Client: The target is a MarR family transcriptional regulator from Methanosarcina.

Target sequence: MLQLIAKNEGIIQRDLAKKMDMRPSSMTEALGRLEQLNLILRKRDEKDQRSMHIYLTDKGREIVEDTVRSEEEFMKKFTDIVFREISEEEIEKMLAITSKLCKSLDTLDLKEPKDCSEECCQ

Starting binder sequence: QSFLEEFLERVAEKASIRIDDFIIELLENGDENYPEKAKKELSEGYSAEIAVEVLKELAEALEASQ

The predicted pose of the binder on its target:
Amino acid sequence: MLQLIAKNEGIIQRDLAKKMDMRPSSMTEALGRLEQLNLILRKRDEKDQRSMHIYLTDKGREIVEDTVRSEEEFMKKFTDIVFREISEEEIEKMLAITSKLCKSLDTLDLKEPKDCSEECCQ
Amino acid sequence: QSFLEEFLERVAEKASIRIDDFIIELLENGDENYPEKAKKELSEGYSAEIAVEVLKELAEALEASQ
């Protein structure tokens, strides 16, 4: 949640809920927790007083920086293990499988796999 | 190429969500060691789990296209 706010500072609360596929009540509760920790600020829209804009505090930005750093360290380690533990022959087989999957995925509108798996409405 | 990039992007997304949630819980409990605890939680407990989950999601998306 905080990282998404960092990428979209000033986002309206209802749009943030939509981006995260969260109910409005769940979003209100989650933002309340972050506000209580002094990680976000909420500002009412000047023209639509029912709309709330969400911003990070300086503390919130610090937490996001720490979170991003932890994620980057994890991903570096993860990527290093994957490429070290897989032989060239296994990479070639994976690339062949990958090509087949990408061809199939290109025919599939893979915007949100969860939405598709839930109802697969289309 | 596109598959590997998508795989790594989905792994990063799930890792980000888990770190975010875990750090928030630690902060609510007043734990100032949250950066080191978050790194430990990901590296020792969940790396293979996240990878398997992403592979399952990609496989399911492929099957749904048929």

Consultant: Every structure and binding outcome we discuss is a computational prediction, not a measurement.

Client: Is a candidate with Ile23His, Ile24Gln and Leu62Tyr worse at binding than the starting design, our baseline?

Consultant: Yes, it's predicted to be far worse, and it has no reliable bound pose. In the baseline's first helix, Ile23 rests on target Thr67 and Ile24 on target Leu34, while Leu62, in the second helix, has no steady partner. Making both isoleucines polar plausibly spoils their packing, but no single mutation can be blamed.

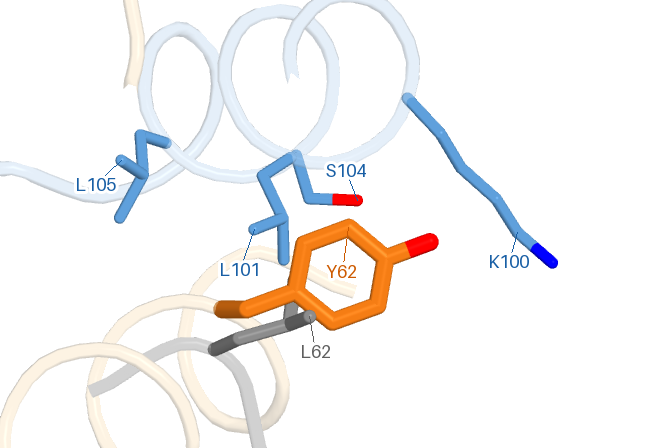
Leu62Tyr laid onto the earlier pose, with the old side chain gray, the new one orange, and target Lys100, Leu101, Ser104 and Leu105 blue. Here and below, any dashes link polar atoms that lie close in one sampled model; a bond that most other predictions lack is treated as absent in the text.

Client: Suppose Glu13Val, Glu25Gln and Leu27Val were present. Would this be a poorer binder?

Consultant: Yes, a poorer one in the predictions, again without a trustworthy pose. Binder Glu13 has no consistent contact and Glu25 only grazes target Arg33, whereas Leu27 lies against target Leu37 and Ile63. My main suspect is the valine at 27, which may fall short of that hydrophobic patch.

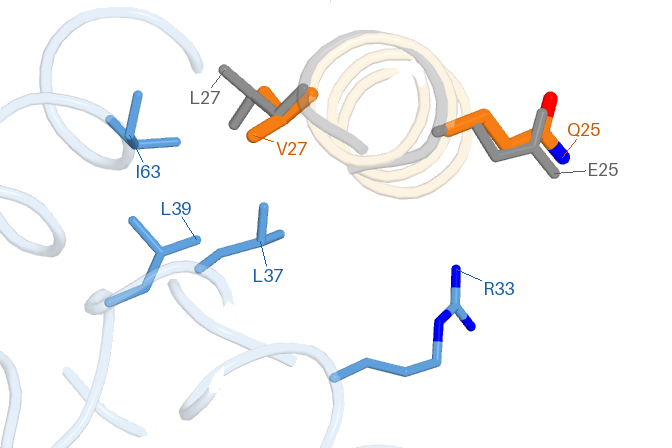
Leu27Val and Glu25Gln laid onto the earlier pose, with target Arg33, Leu37, Leu39 and Ile63.

Client: Do Ile19Ala and Ser65Met improve binding, or are they a liability?

Consultant: They're a predicted liability, and the pose becomes uncertain. Binder Ile19 covers target Thr67, Ser70 and Glu71, while Ser65 has no regular partner. Alanine probably leaves too little side chain to fill that space, though the methionine could also contribute.

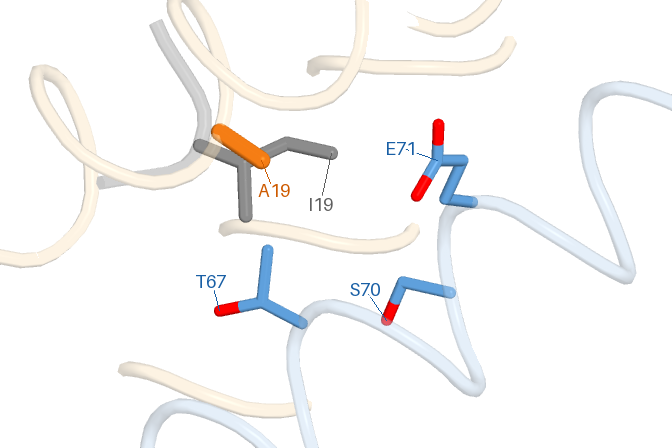
Ile19Ala with target Thr67, Ser70 and Glu71.

Client: Will the target be bound less tightly after Leu4Lys, Ser43Glu and Leu62Met?

Consultant: No, more tightly by prediction, so this becomes the baseline. Binder Lys4 keeps leucine's contact with target Phe83 and adds packing and a backbone hydrogen bond to target Glu88. Where Ser43 hardly reached target Lys77, Glu43 forms a salt bridge, and Met62 finds target Leu95. Binder Phe7 and Leu8 also pick up target Phe83 and Thr79, respectively. Any of the mutations could be helping.

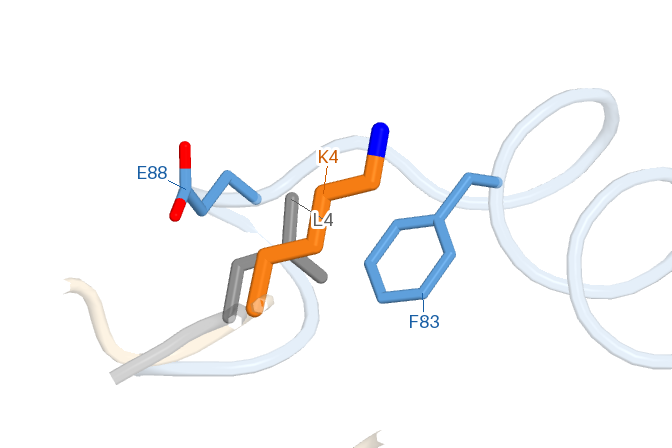
Leu4Lys, with the old binder laid onto the new pose, beside target Phe83 and Glu88.

Client: Does Tyr34Leu strengthen binding?

Consultant: No, predicted binding gets weaker. Tyr34, in the binder's second helix, packs against target Ile63 and Asp66 and hydrogen bonds to the aspartate. Leucine only brushes Ile63, and binder Leu27 shifts from that residue to target Leu39. The site seems to favor tyrosine's reach and its hydroxyl group.

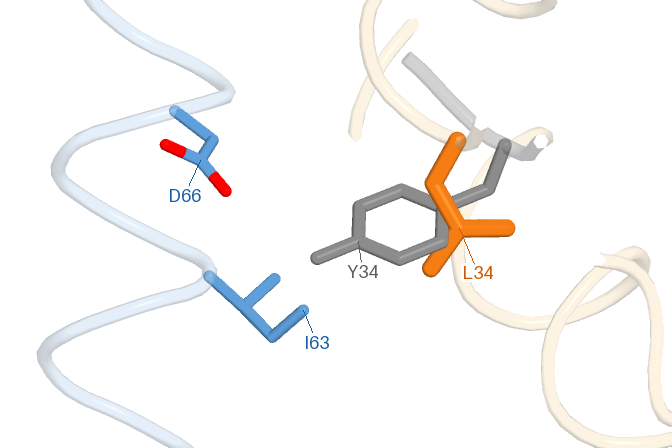
Tyr34Leu with target Ile63 and Asp66.

Client: Is a Leu58Ile candidate likely to gain or lose affinity?

Consultant: Likely neither; predicted affinity holds, and the baseline stays. Either side chain sits on target Leu95, which suggests some tolerance of hydrophobic shape. Binder Met62 loses that same leucine and Ile19 loses target Ser70, at no evident cost.

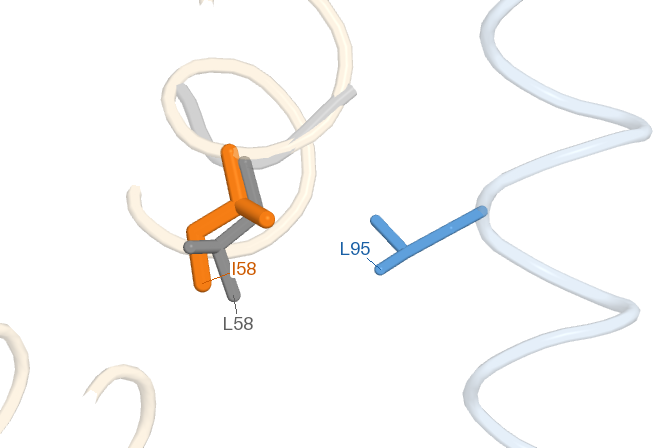
Leu58Ile with target Leu95.

Client: Is a candidate with Phe3Val, Ser16Asp and Glu43Lys worse than the baseline?

Consultant: Yes, it's modelled as worse. Binder Phe3 packs against target Ile91 and Leu95, while valine offers only a backbone hydrogen bond to target Glu88. Asp16 keeps serine's hydrogen bond to target Gln3 but puts a negative charge by target Glu71. Lys43 replaces the salt bridge to target Lys77 with a like-charge pairing. Each looks unfavorable, and new contacts from binder Lys4 apparently don't compensate.

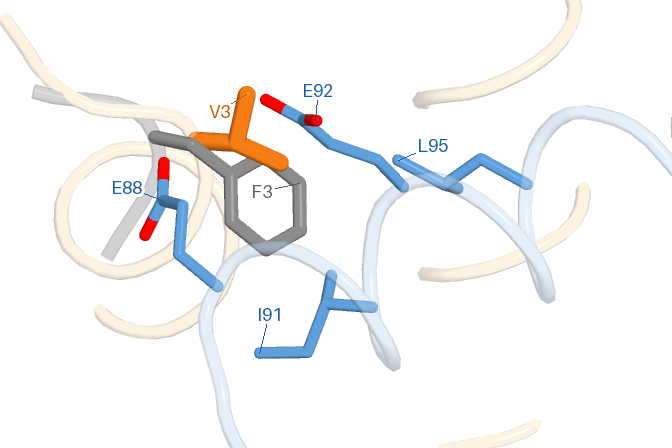
Phe3Val with target Glu88, Ile91, Glu92 and Leu95.

Client: Suppose Ile19Leu were present. Would that make a poorer binder?

Consultant: No, a better one in the model, and we carry it forward. In the current baseline Ile19 touches target Thr67 and Ser70; leucine touches Ser70 and Glu71. Binder Lys39 gains target Ser70 and Glu63 gains a hydrogen bond to target Ser99, while some packing elsewhere lapses. Leucine keeps the bulk that alanine lacked, and branching farther from the backbone may fit better.

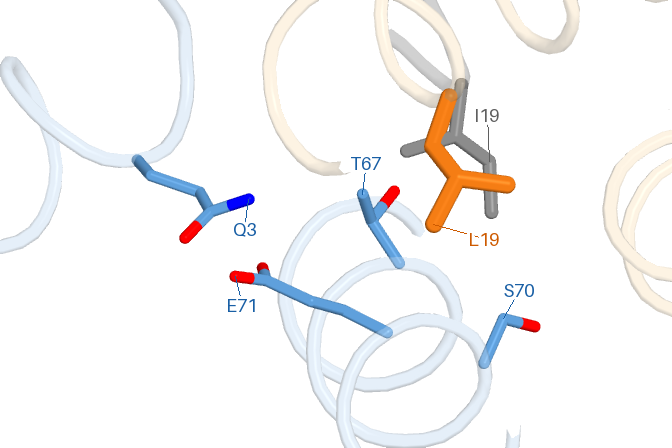
Ile19Leu with target Gln3, Thr67, Ser70 and Glu71.

Client: Does Val11Ile improve binding, or is it a liability?

Consultant: Neither; it's predicted to be neutral, so we keep valine. Both residues nestle against target Met75 and Phe78 from the binder's first helix. The extra carbon seems to fit without finding a new partner.

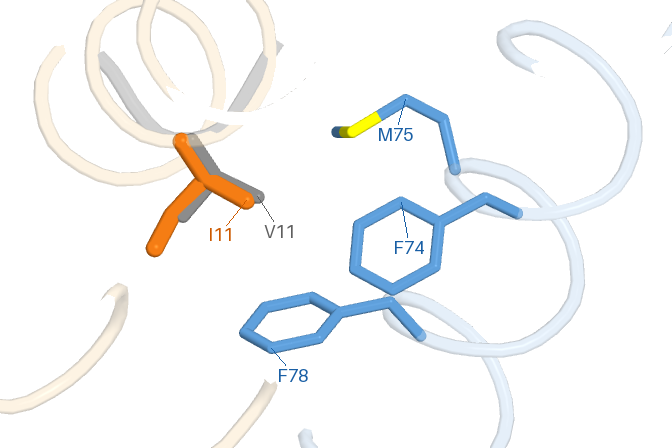
Val11Ile with target Phe74, Met75 and Phe78.

Client: Will the target be held less tightly after Leu42Val?

Consultant: Yes, much less tightly, according to the prediction. Valine still meets target Phe74, as leucine does, but binder Pro35 loses target Asp66 and Lys39 loses target Ser70. Those changes hardly explain so large a drop. A shorter, beta-branched residue may seat the second helix less well or destabilize it.

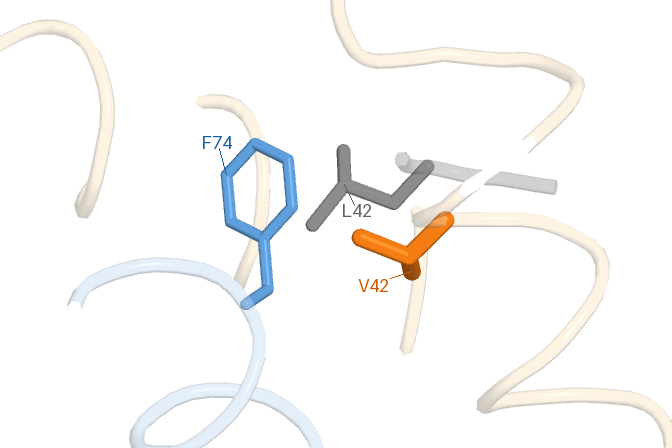
Leu42Val with target Phe74.

Client: Does Lys56Arg strengthen binding?

Consultant: No, computed binding stays about the same, and we keep lysine. It only skims target Thr98, and arginine skims Thr98 and Cys102. Binder Ala59 regains packing on Thr98, but exchanging positive side chains at this fringe seems to matter little.

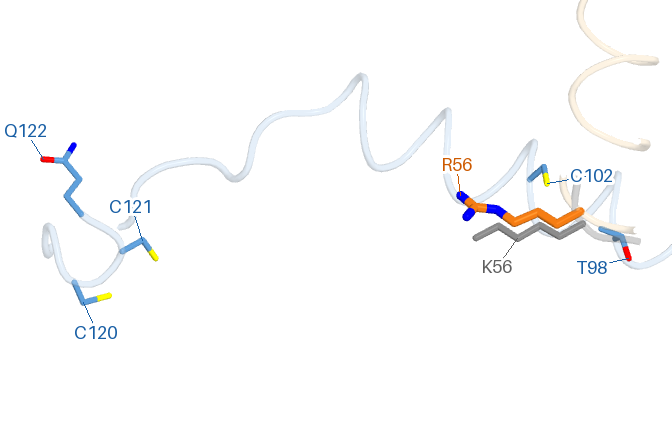
Lys56Arg with target Thr98, Cys102, Cys120, Cys121 and Gln122.

Client: How would you assess Asp20Glu: a gain or a loss of affinity?

Consultant: A predicted gain, making it the new baseline. Binder Asp20 hydrogen bonds to the backbone of target Met1. Glutamate bonds to the backbones of both Met1 and Leu2 and packs against them. The extra methylene probably brings the carboxylate into better reach of the target's N-terminus, outweighing a lost hydrogen bond between binder Glu63 and target Ser99.

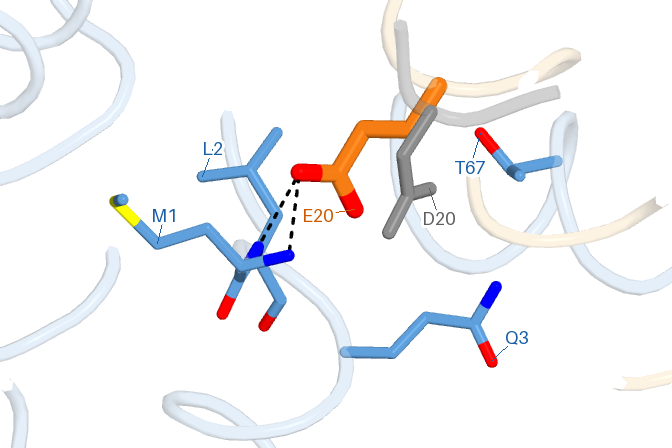
Asp20Glu with target Met1, Leu2, Gln3 and Thr67.

Client: Is a candidate with Phe3Tyr and Ala15Ile worse than the baseline?

Consultant: Yes, it's expected to bind worse. Binder Phe3 lies across target Ile91, Glu92 and Leu95, and tyrosine retains only Leu95. Ile15 adds target Glu71 to alanine's contact with target Phe74, but binder Leu8 loses target Met75. The hydroxyl may suit its patch poorly, or the bulkier isoleucine may wedge the helix away; this candidate can't separate them.

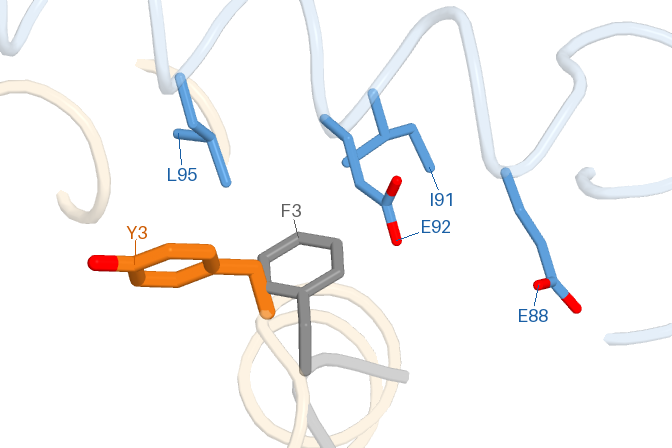
Phe3Tyr with target Glu88, Ile91, Glu92 and Leu95.

Client: Suppose we had Ile23Val and Glu63Ala. Would the binder be poorer?

Consultant: No, it's predicted to be better, and both mutations join the baseline. Val23 only grazes target Ile63 and Thr67, whereas isoleucine packed on Thr67. Binder Glu63 lay against target Cys102 and Lys103, close to the negative Asp106. Alanine removes that like-charge pairing, keeps Lys103 and makes a backbone hydrogen bond to target Ser99, which binder Met62 now touches too. Relief of repulsion is a plausible cause, though neither mutation appears alone.

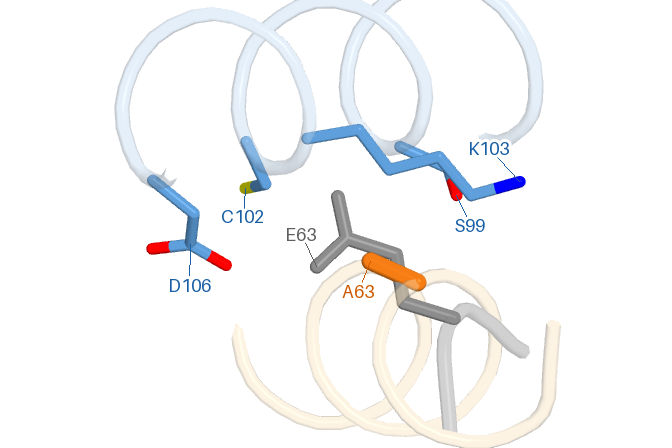
Glu63Ala with target Ser99, Cys102, Lys103 and Asp106.

Client: Are Gln1Ser and Ala61Ser an improvement or a liability?

Consultant: Neither; the pair is computed to be neutral and isn't kept. Binder Ser1 hydrogen bonds to target Glu88, where glutamine had no lasting contact, and position 61 has no steady partner either way. A bond at a probably flexible chain end may be worth little, and binder Met62 also loses target Ser99.

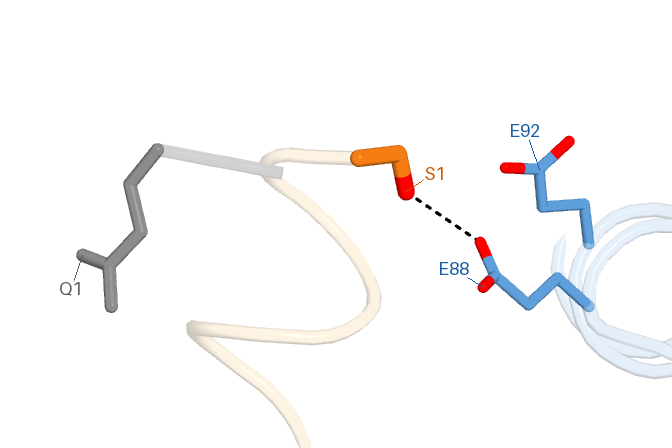
Gln1Ser, with the old binder laid onto the new pose, beside target Glu88 and Glu92.

Client: Will the target be bound less tightly after Ser47Ala?

Consultant: No, about equally tightly in the model, so serine stays. Both small side chains rest against target Phe74, which suggests the hydroxyl contributes little there.

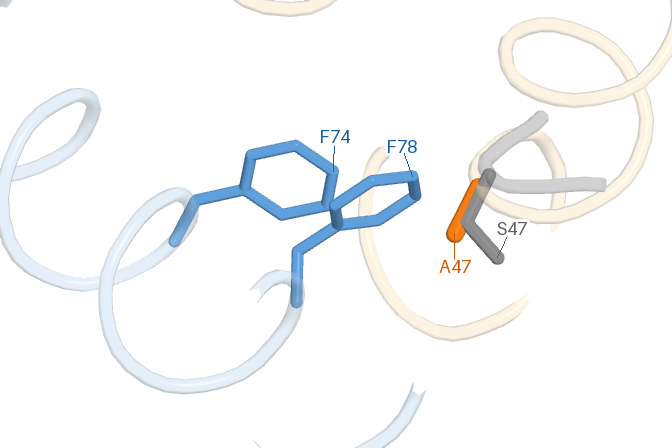
Ser47Ala with target Phe74 and Phe78.

Client: Does Pro35Ile strengthen binding?

Consultant: No, predicted binding is much the same, and proline stays. It packs against target Asp66 and has a backbone hydrogen bond to target Ser70. Isoleucine packs against both but lacks that bond, and neighboring binder Tyr34 loses its packing on Asp66. The gains and losses may simply cancel.

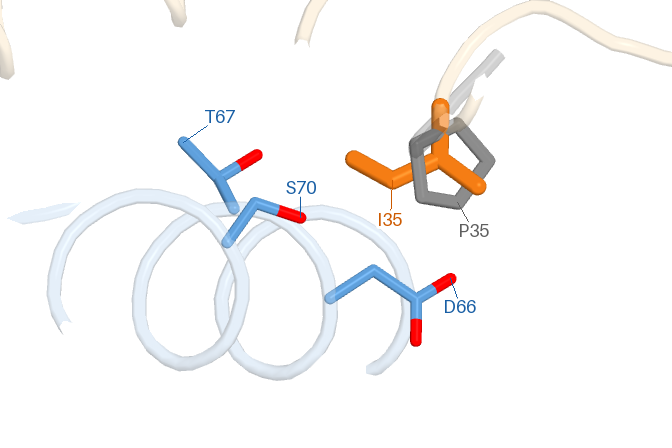
Pro35Ile with target Asp66, Thr67 and Ser70.

Client: Is a candidate with Asp21Glu and Lys39Asp likely to gain or lose affinity?

Consultant: The prediction is that it loses affinity. Binder position 21 has no stable contact with either residue. Lys39 packs on target Ser70 and forms a salt bridge with target Glu73; aspartate hydrogen bonds to Ser70 but forfeits the bridge. Binder Pro35 also loses its contacts. Reversing the charge at 39 is the likelier cause.

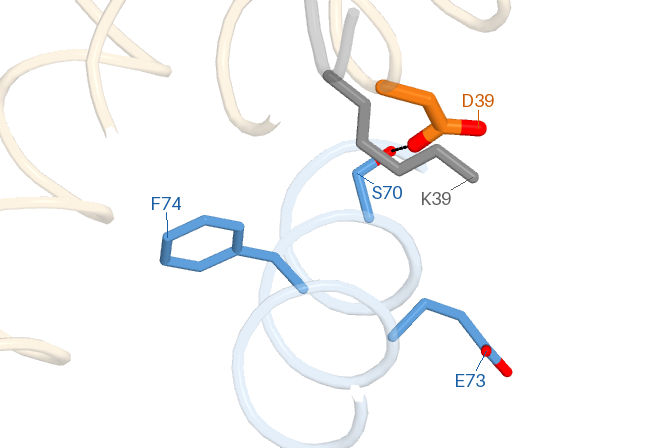
Lys39Asp with target Ser70, Glu73 and Phe74.

Client: Which design comes out best overall?

Consultant: The baseline carrying Leu4Lys, Ile19Leu, Asp20Glu, Ile23Val, Ser43Glu, Leu62Met and Glu63Ala. It's predicted to bind far better than the starting design, with a confidently modelled interface.

Final sequence: QSFKEEFLERVAEKASIRLEDFVIELLENGDENYPEKAKKELEEGYSAEIAVEVLKELAEAMAASQ

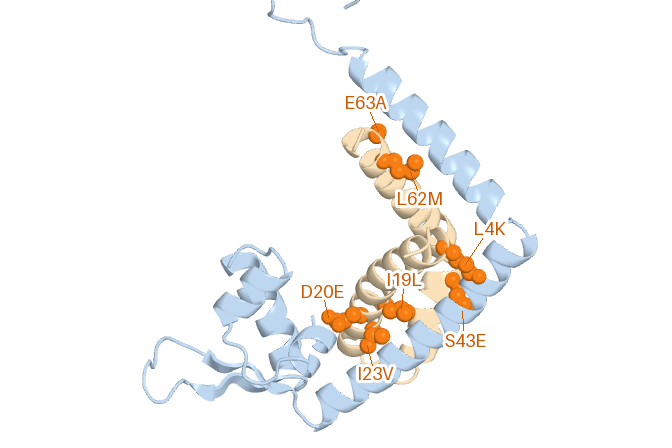
The final complex, with the target pale blue, the binder pale orange and the side chains that differ from the start as orange spheres.

Client: What does this target want from a binder?

Consultant: The predictions favor a broad hydrophobic face on both helices. Binder Phe7, Leu8, Val11, Ala12, Ala15, Leu42 and Ala51 cover the target's patch of Phe74, Met75, Phe78 and Phe83. Binder Phe3, Leu58 and Met62 gather around target Leu95, while Ile24 and Leu27 cover target Leu34, Leu37 and Ile63. Shape matters, with leucine favored over isoleucine at binder position 19 and strongly over valine at 42.

Around that face, they favor matched polar groups. Binder Glu20 reaches the target's N-terminal backbone, and Tyr34 bonds to target Asp66. Binder Lys4, Glu28, Lys39 and Glu43 form salt bridges with target Glu88, Arg33, Glu73 and Lys77, respectively. Conservative swaps at binder positions 11, 47, 56 and 58 make little predicted difference.

The clearest things to avoid are valine at binder position 42 and leucine at 34. With less certainty, since those mutations came in groups, the predictions also argue against shrinking binder residues 3, 19 or 27, making 23 and 24 polar, and placing like charges beside target Glu71, Glu73, Lys77 or Asp106.